# Substitutions in a minibinder for the acetolactate synthase small subunit

The target was the small subunit of acetolactate synthase.

Target sequence: MSRHVLSVLVENEPGVLSRISGLFSGRGFNIESLNVGPTLERDVSLMTISTSAPEVIIEQIIKQLRKLVTVIKVVDMNEHKAVEREMVLVKVSAMDTSRAEILRIVDIFRCKVVDVAADELTIEATGNRDKVGAIIDLLRRFGIKEIARTGTVALKRSMQ

Starting binder: SDRKITSYEDVRRAGGRVVVTIFVTIENPDGSTLHIFLRFAVDAGDAEEVIADAREFVRRLIEN

Here is the predicted structure of the unmutated complex.
């Protein structure tokens, strides 16, 4: 099992998502996150899949994706230097006794407080998988009420 | 048995196009998670069919 980040450039037309979902079924393909967003080109979207699977399964999925007519490009980011980011919003219990410590964590990790209430704070954090995971883990002991995550987005680094 | 699911869907018009946002977070009892975020824009004439495709895609990923 190894973690891969796959970048899939797709056309926004009916049926494309159904065809892609069919490839994941019954293959031991454990998706951790899936993010789809628009690109600079009209009717083209970028799908970023973070997954853990055996290497042979990853290779099979990539081959099958490349056979789809509406799939323009498939990149395994593990084969490249890449920038990977995720944004999370975390609603955390913030009682009088814990509020100051939560704010110190926010300051140390350069997060943002985006909402304040008498007994809770909402924190925005952006970073790579390790940073976002570390912040979530540090906040767990205060009580996480809600969490919203974009999942991984990735681009290849520029050649220098 | 005790999966936590947070989901949102938003469909808005923007200058002859329709912008769809679908957001799902699942926390499984074993500690594993699934995070789905879809945002795309389509011509209004294609919107209903593409939205249905996206909803079915999310449904199938959730059931996988």
């Amino acid at each position: 099992m190894s973690r891969h980040v796959l970048s899939v450039l797709v056309e926004n037309e009916p049926g494309v998502l159904s065809r892609i979902s069919g490839l994941f079924s019954g293959r031991g393909f454990n998706i951790e996150s899936l993010n789809v967003g628009p690109t600079l080109e009209r009717d083209v979207s970028l799908m970023t899949i973070s997954t853990s699977a055996p290497e042979v399964i990853i290779e099979q999925i990539i081959k099958q994706l490349r056979k789809l007519v509406t799939v323009i490009k498939v990149v395994d980011m593990n084969e490249h230097k890449a920038v990977e980011r995720e944004m999370v919003l975390v609603k955390v219990s913030a009682m009088d006794t814990s509020r100051a410590e939560i704010l110190r964590i926010v300051d140390i990790f350069r997060c943002k407080v985006v909402d304040v209430a008498a007994d809770e704070l909402t924190i925005e954090a952006t970073g790579n998988r390790d940073k976002v995971g570390a912040i979530i883990d540090l906040l767990r002991r205060f009580g996480i009420k809600e969490i919203a995550r974009t999942g991984t987005v990735a681009l290849k680094r520029s050649m220098q | 048995s005790d999966r936590k699911i947070t989901s949102y869907e938003d469909v808005r018009r923007a200058g002859g196009r329709v912008v769809v946002t679908i957001f799902v977070t699942i926390e499984n009892p074993d500690g594993s998670t699934l995070h789905i975020f879809l945002r795309f824009a389509v011509d209004a004439g294609d919107a209903e069919e593409v939205i249905a495709d996206a909803r079915e895609f999310v449904r199938r990923l959730i059931e996988n």

All structures and effects on binding described here were computed, and none was tested experimentally.

## Round 1: Position 39

Changing binder Arg39 to Pro was predicted to impair binding severely. Arg39, in the binder's third strand, had formed backbone hydrogen bonding with target Val36, and the variant could not be placed reliably. Proline has no amide hydrogen and fits strands poorly, so it probably disrupted that pairing.

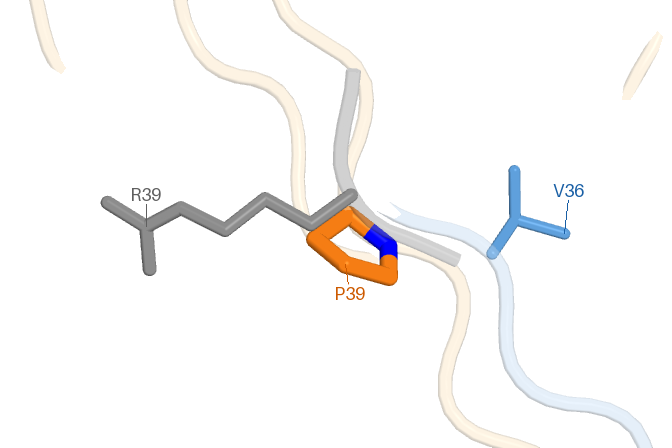
Arg39 to Pro beside target Val36, with the old side chain gray, the new one orange and target residues blue. Throughout, dashed lines are the polar contacts of just the one model drawn; only those that persist from model to model count as bonds in the text.

## Round 2: Positions 35 and 64

His35 to Ala with Asn64 to Gln gave a far better predicted binder, which became the template, the design on which further substitutions were made. Ala35 kept the backbone bonds to target Glu32 and Leu34 and the packing against target Arg149, giving up only target Ser33. At the binder's C-terminus, where Asn64 had grazed the surface, the longer Gln64 hydrogen-bonded to the backbone of target Ile31. Relief of crowding, the new bond or both may have helped.

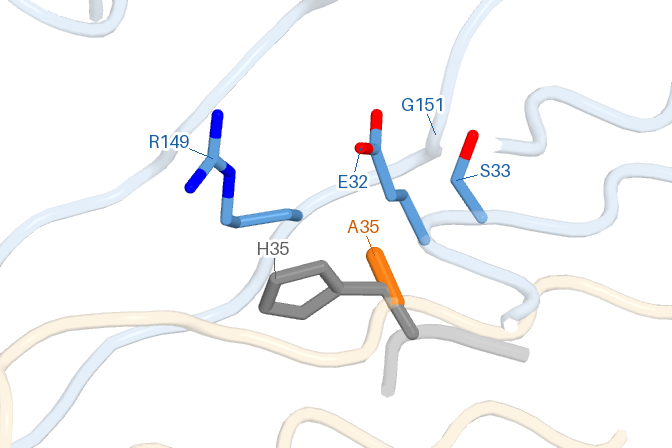
His35 to Ala near target Glu32, Ser33 and Arg149.

## Round 3: Positions 25, 33, 35 and 37

Together, Thr25 to Gln, Thr33 to Glu, Ala35 to Ser and Phe37 to Ile were computed to be strongly unfavorable. Glu33 formed a salt bridge with target Arg149, and Ser35 bonded to its backbone. However, Gln25 lost the threonine's packing on target residues 147 to 149, and Ile37 no longer reached target Asn35. The new polar contacts may not have repaid the lost fit.

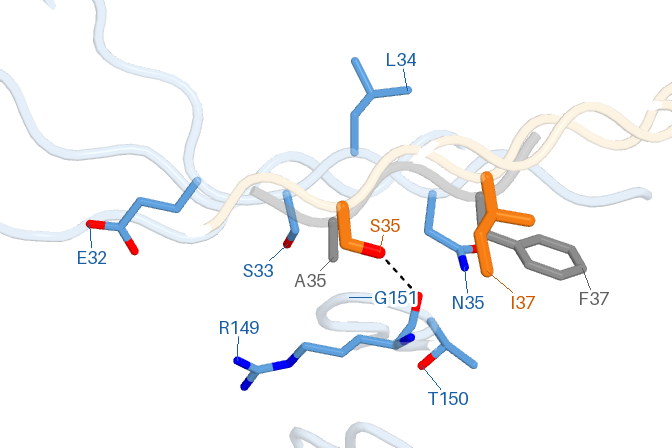
Ala35 to Ser and Phe37 to Ile near target Leu34, Asn35, Arg149 and Thr150.

## Round 4: Position 57

Phe57 to Tyr, in the binder's helix, made a much poorer predicted binder. Phenylalanine had rested on target Leu17, Ser21 and Leu34, whereas tyrosine kept only Leu17. The added hydroxyl was probably hard to accommodate on this largely nonpolar patch.

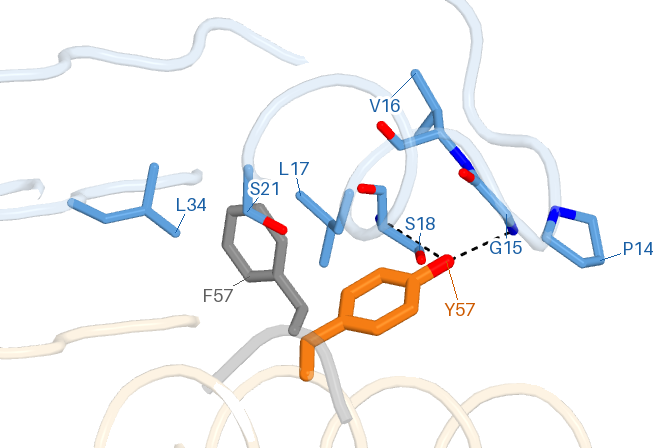
Phe57 to Tyr near target Leu17, Ser21 and Leu34.

## Round 5: Positions 38, 46, 49 and 53

The combination of Leu38 to Asp, Asp46 to Glu, Glu49 to Val and Asp53 to Phe was predicted to impair binding greatly. No dependable complex emerged. In the template, Leu38 lay against target Val36, Asp46 and Glu49 against target Pro14, and Asp53 hydrogen-bonded to the backbone of target Gly15. Putting a charge beside valine and removing that hydrogen bond were both plausible costs.

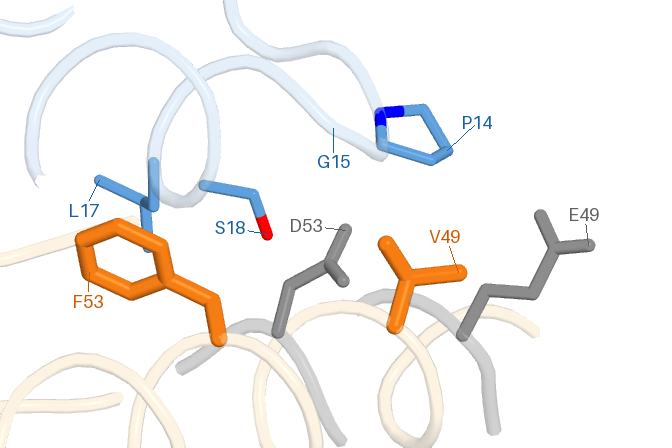
Asp53 to Phe and Glu49 to Val, laid onto the earlier design's pose, near target Pro14, Gly15, Leu17 and Ser18.

## Round 6: Positions 25, 38, 42 and 64

A variant carrying Thr25 to Ser, Leu38 to Phe, Val42 to Tyr and Gln64 to Ile was a far poorer predicted binder. The aromatic rings added contacts, Phe38 with target Leu17 and Tyr42 with target residues 12 to 14. Ser25, lacking threonine's methyl group, lost its packing around target Ala148, and Ile64 exchanged the hydrogen bond to target Ile31 for contact with target Phe24. Those losses may have outweighed the gains.

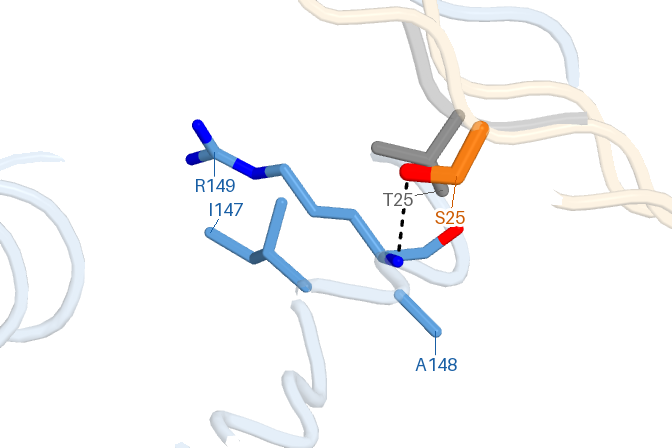
Thr25 to Ser beside target Ile147, Ala148 and Arg149.

## Round 7: Positions 7 and 57

Pairing Ser7 to Ala with Phe57 to Ala was computed to be unfavorable. Position 7, in the first strand, had no lasting target contact either way. Ala57 still touched target Leu17 but fell short of target Ser21 and Leu34. That was the more visible change, although an indirect effect of Ala7 could not be excluded.

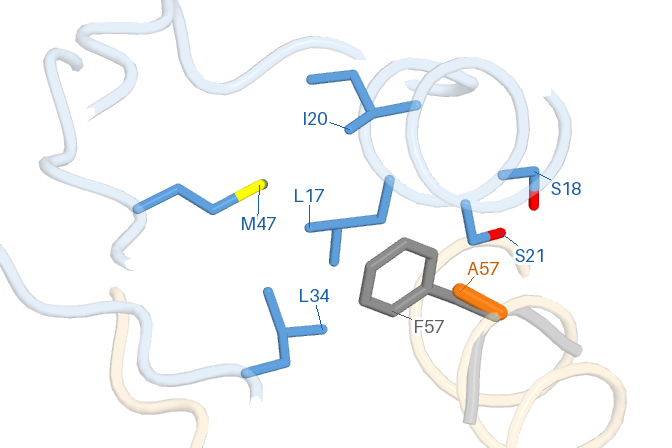
Phe57 to Ala near target Leu17, Ser21 and Leu34.

## Round 8: Position 49

Predicted binding was about the same after Glu49 to Asp, and the template was retained. The shorter side chain no longer reached target Pro14, and binder Asp46 lost contact with it too. These contacts from the helix apparently contributed little.

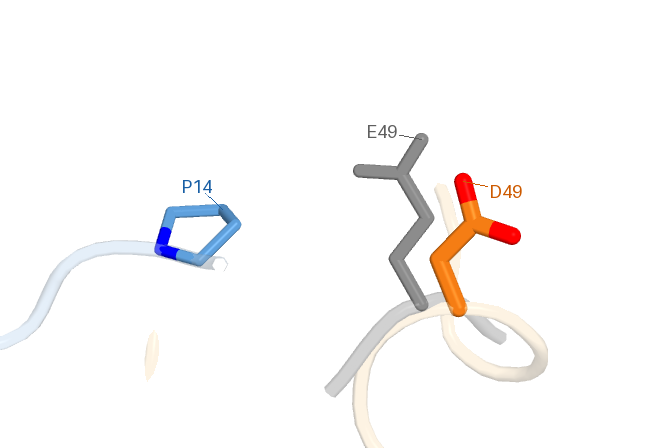
Glu49 to Asp beside target Pro14.

## Round 9: Positions 23, 33, 37 and 50

Phe23 to Leu, Thr33 to Ile, Phe37 to Lys and Val50 to Tyr were jointly predicted to impair binding. Leu23 stayed on target Ala148, and Tyr50 spread across target residues 12 to 14. Ile33 had no hydroxyl to bond with target Arg149, Lys37 lost target Asn35, and binder Gln64 lost its bond to target Ile31. No single cause could be separated out.

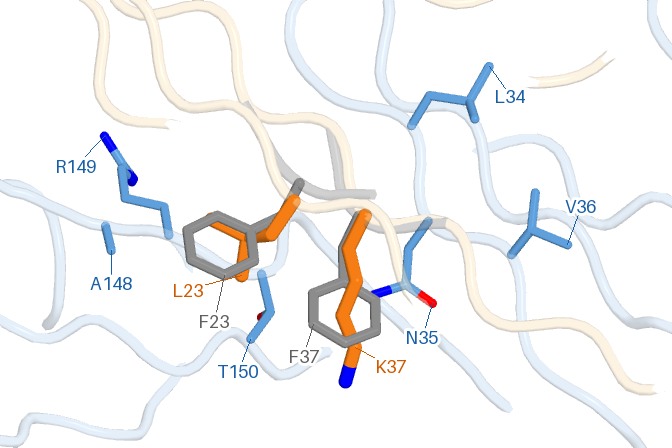
Phe37 to Lys and Phe23 to Leu near target Asn35, Ala148 and Thr150.

## Round 10: Positions 25, 34, 37 and 41

Combining Thr25 to Ile, Leu34 to Gln, Phe37 to Val and Ala41 to Val was computed to be highly unfavorable. The binder's position became uncertain, leaving no new contacts to interpret. Among the possible costs in these strands, isoleucine could not supply Thr25's hydroxyl near the backbone of target Arg149, and glutamine put a polar group where Leu34 had met target Ile31.

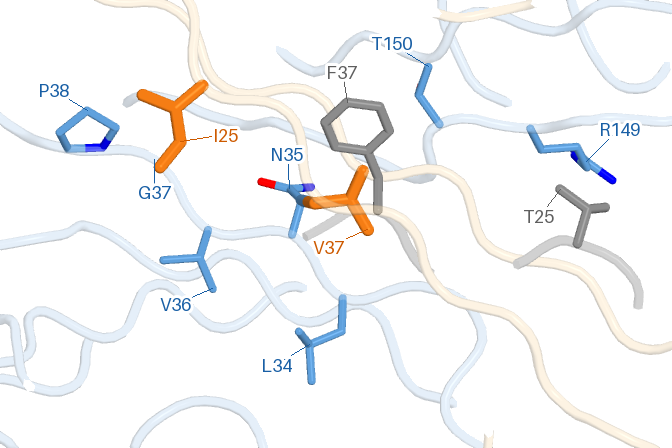
Phe37 to Val and Thr25 to Ile near target Asn35, Arg149 and Thr150.

## Round 11: Position 27

Glu27 to Leu, in the second strand, was predicted to improve binding and was carried into the template. Glutamate had formed a salt bridge with target Arg140. Leucine instead settled against target Ile144 and Ile147, while the backbone of binder Pro29 picked up a hydrogen bond to Arg140. Covering the two isoleucines was probably worth more than the charge pair.

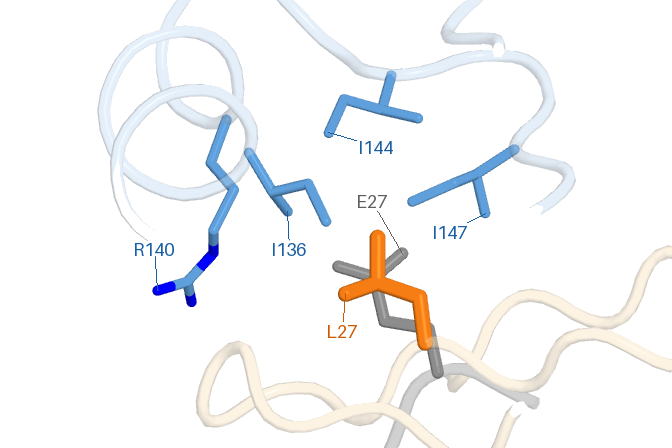
Glu27 to Leu near target Arg140, Ile144 and Ile147.

## Round 12: Positions 37 and 38

Phe37 to Asn with Leu38 to Ile was computed to be roughly neutral and was not kept. Asn37 gave up packing on target Asn35 and Thr150 but preserved the backbone bonds to target Leu34 and Val36. Ile38 touched Val36 as leucine had. Strand pairing seemed to matter more here than the ring, unless the two substitutions offset each other.

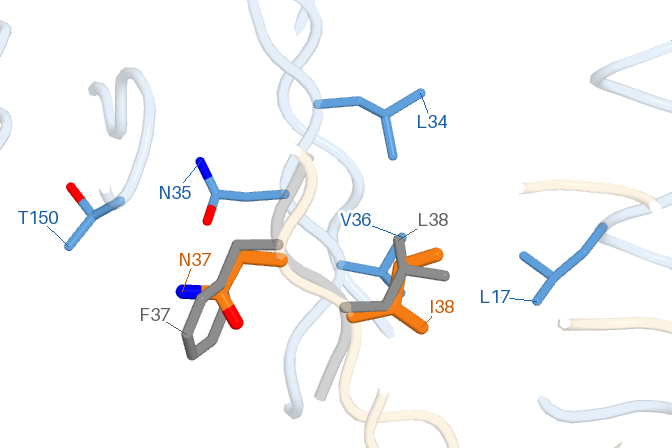
Phe37 to Asn and Leu38 to Ile near target Leu34, Asn35, Val36 and Thr150.

## Round 13: Positions 25 and 64

A much poorer predicted binder resulted from Thr25 to Gly with Gln64 to Pro. Glycine lost the packing on target Ile147 and Ala148 and the bond to the backbone of target Arg149, and it may have loosened the second strand. Pro64 lost both the packing and the hydrogen bond at target Ile31. Either loss could have mattered.

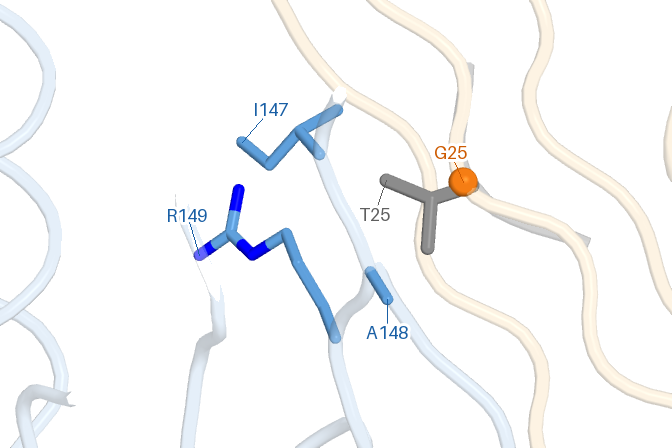
Thr25 to Gly beside target Ile147, Ala148 and Arg149.

## Round 14: Positions 38, 39, 50 and 60

Leu38 to Ile, Arg39 to His, Val50 to Ile and Arg60 to Ile were computed to be favorable as a set, and all entered the template. In the third strand, Ile38 added contact with target Leu34, while His39 kept the backbone pairing with target Val36 and leaned on target Pro38. In the helix, Ile50 extended to target Glu13, and Ile60 traded a hydrogen bond to target Ser21 for packing on Ser21 and Ser25. The broader packing may explain the shared gain.

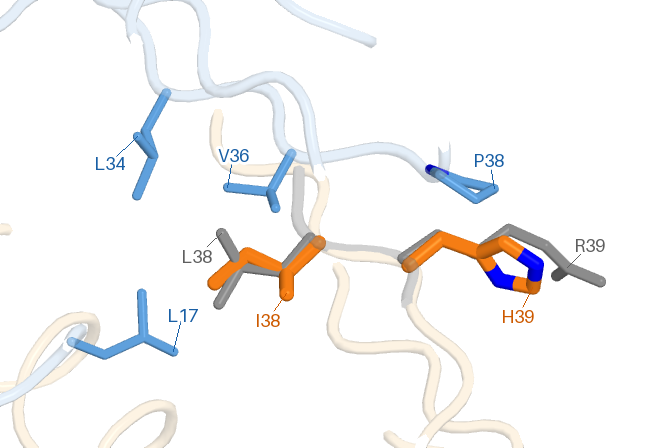
Arg39 to His and Leu38 to Ile near target Leu34, Val36 and Pro38.

## Round 15: Positions 46 and 57

Asp46 to Lys with Phe57 to Ala left predicted binding essentially unchanged, so the template stood. Lys46 replaced contact with target Pro14 with a salt bridge to target Glu13. Ala57 retained target Leu17 but lost target Ile20, Ser21, Leu34 and Met47. This pair alone could not show whether the salt bridge had compensated.

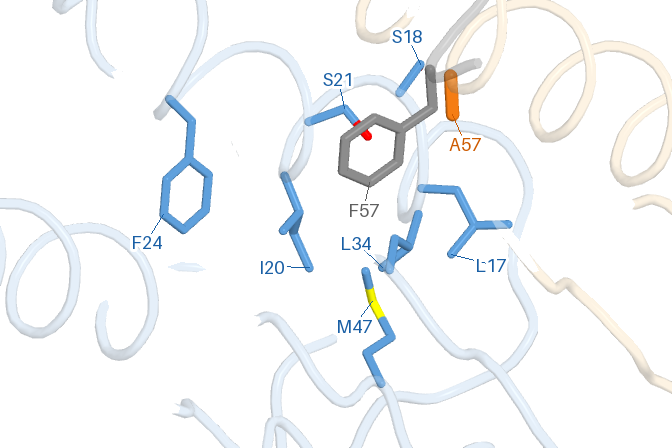
Phe57 to Ala near target Leu17, Ile20, Ser21, Leu34 and Met47.

## Round 16: Position 57

On its own, Phe57 to Ala was also computed to be about neutral and was not adopted. The same packing disappeared, while binder Asp53 gained hydrogen bonds to target Ser18. This template therefore did not need Lys46 to tolerate losing the ring. The contacts did not settle why round 7 differed, though that variant had an earlier template and also carried Ala7.

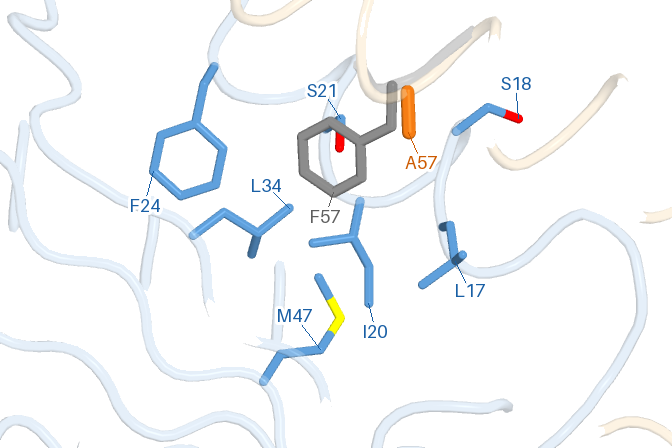
Phe57 to Ala near target Leu17, Ser18, Ser21 and Leu34.

## Round 17: Positions 27 and 61

Leu27 to Tyr with Leu61 to Lys was predicted to impair binding sharply. Tyr27 kept target Ile147 but lost target Ile144, and binder Pro29 lost its bond to target Arg140. Near the end of the helix, Leu61 had nestled against target Ile31 and Leu34, whereas lysine only skimmed the surface. Both patches probably suited leucine better than a bulkier or charged residue.

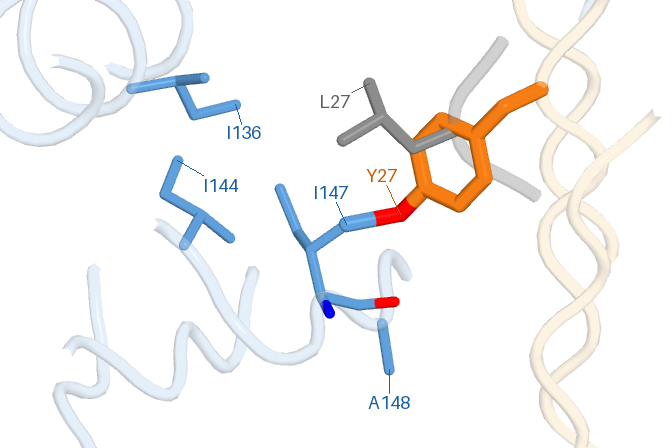
Leu27 to Tyr near target Ile136, Ile144 and Ile147.

## The final design

The best design was the template from round 14, which included the substitutions from rounds 2 and 11. It was a far better predicted binder than the start, with a confidently modeled interface.

Final binder: SDRKITSYEDVRRAGGRVVVTIFVTILNPDGSTLAIFIHFAVDAGDAEEIIADAREFVRILIEQ

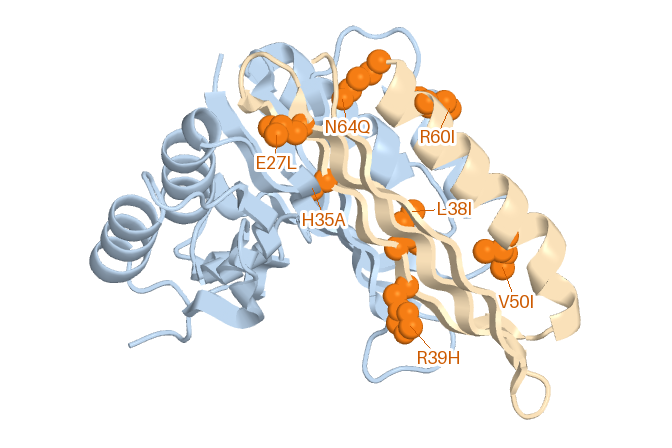
The final complex, with the target pale blue, the binder pale orange and side chains that differ from the start as orange spheres.

## What the predictions favor

The predictions favored an intact pairing of binder residues 35, 37 and 39 with the backbone of target Glu32, Leu34 and Val36. Alanine suited position 35, histidine fitted 39, and the ring at 37 appeared replaceable.

Beside that strand, they favored aliphatic side chains on nonpolar surfaces. The clearest case was binder Leu27 against target Ile144 and Ile147. Binder Leu61 on target Ile31 and Leu34, and isoleucines at binder positions 38, 50 and 60, had support only from combined substitutions.

The favored polar residues reached the target's backbone: binder Thr25 at Arg149, Asp53 at Gly15 and Gln64 at Ile31. Every variant replacing them was a far poorer predicted binder, though each carried other changes too.

The predictions argued against proline at binder position 39 and tyrosine at 57, where phenylalanine or, in the final template, alanine served. Less directly, they discouraged charges at 38 and 61, and giving up close packing for a salt bridge.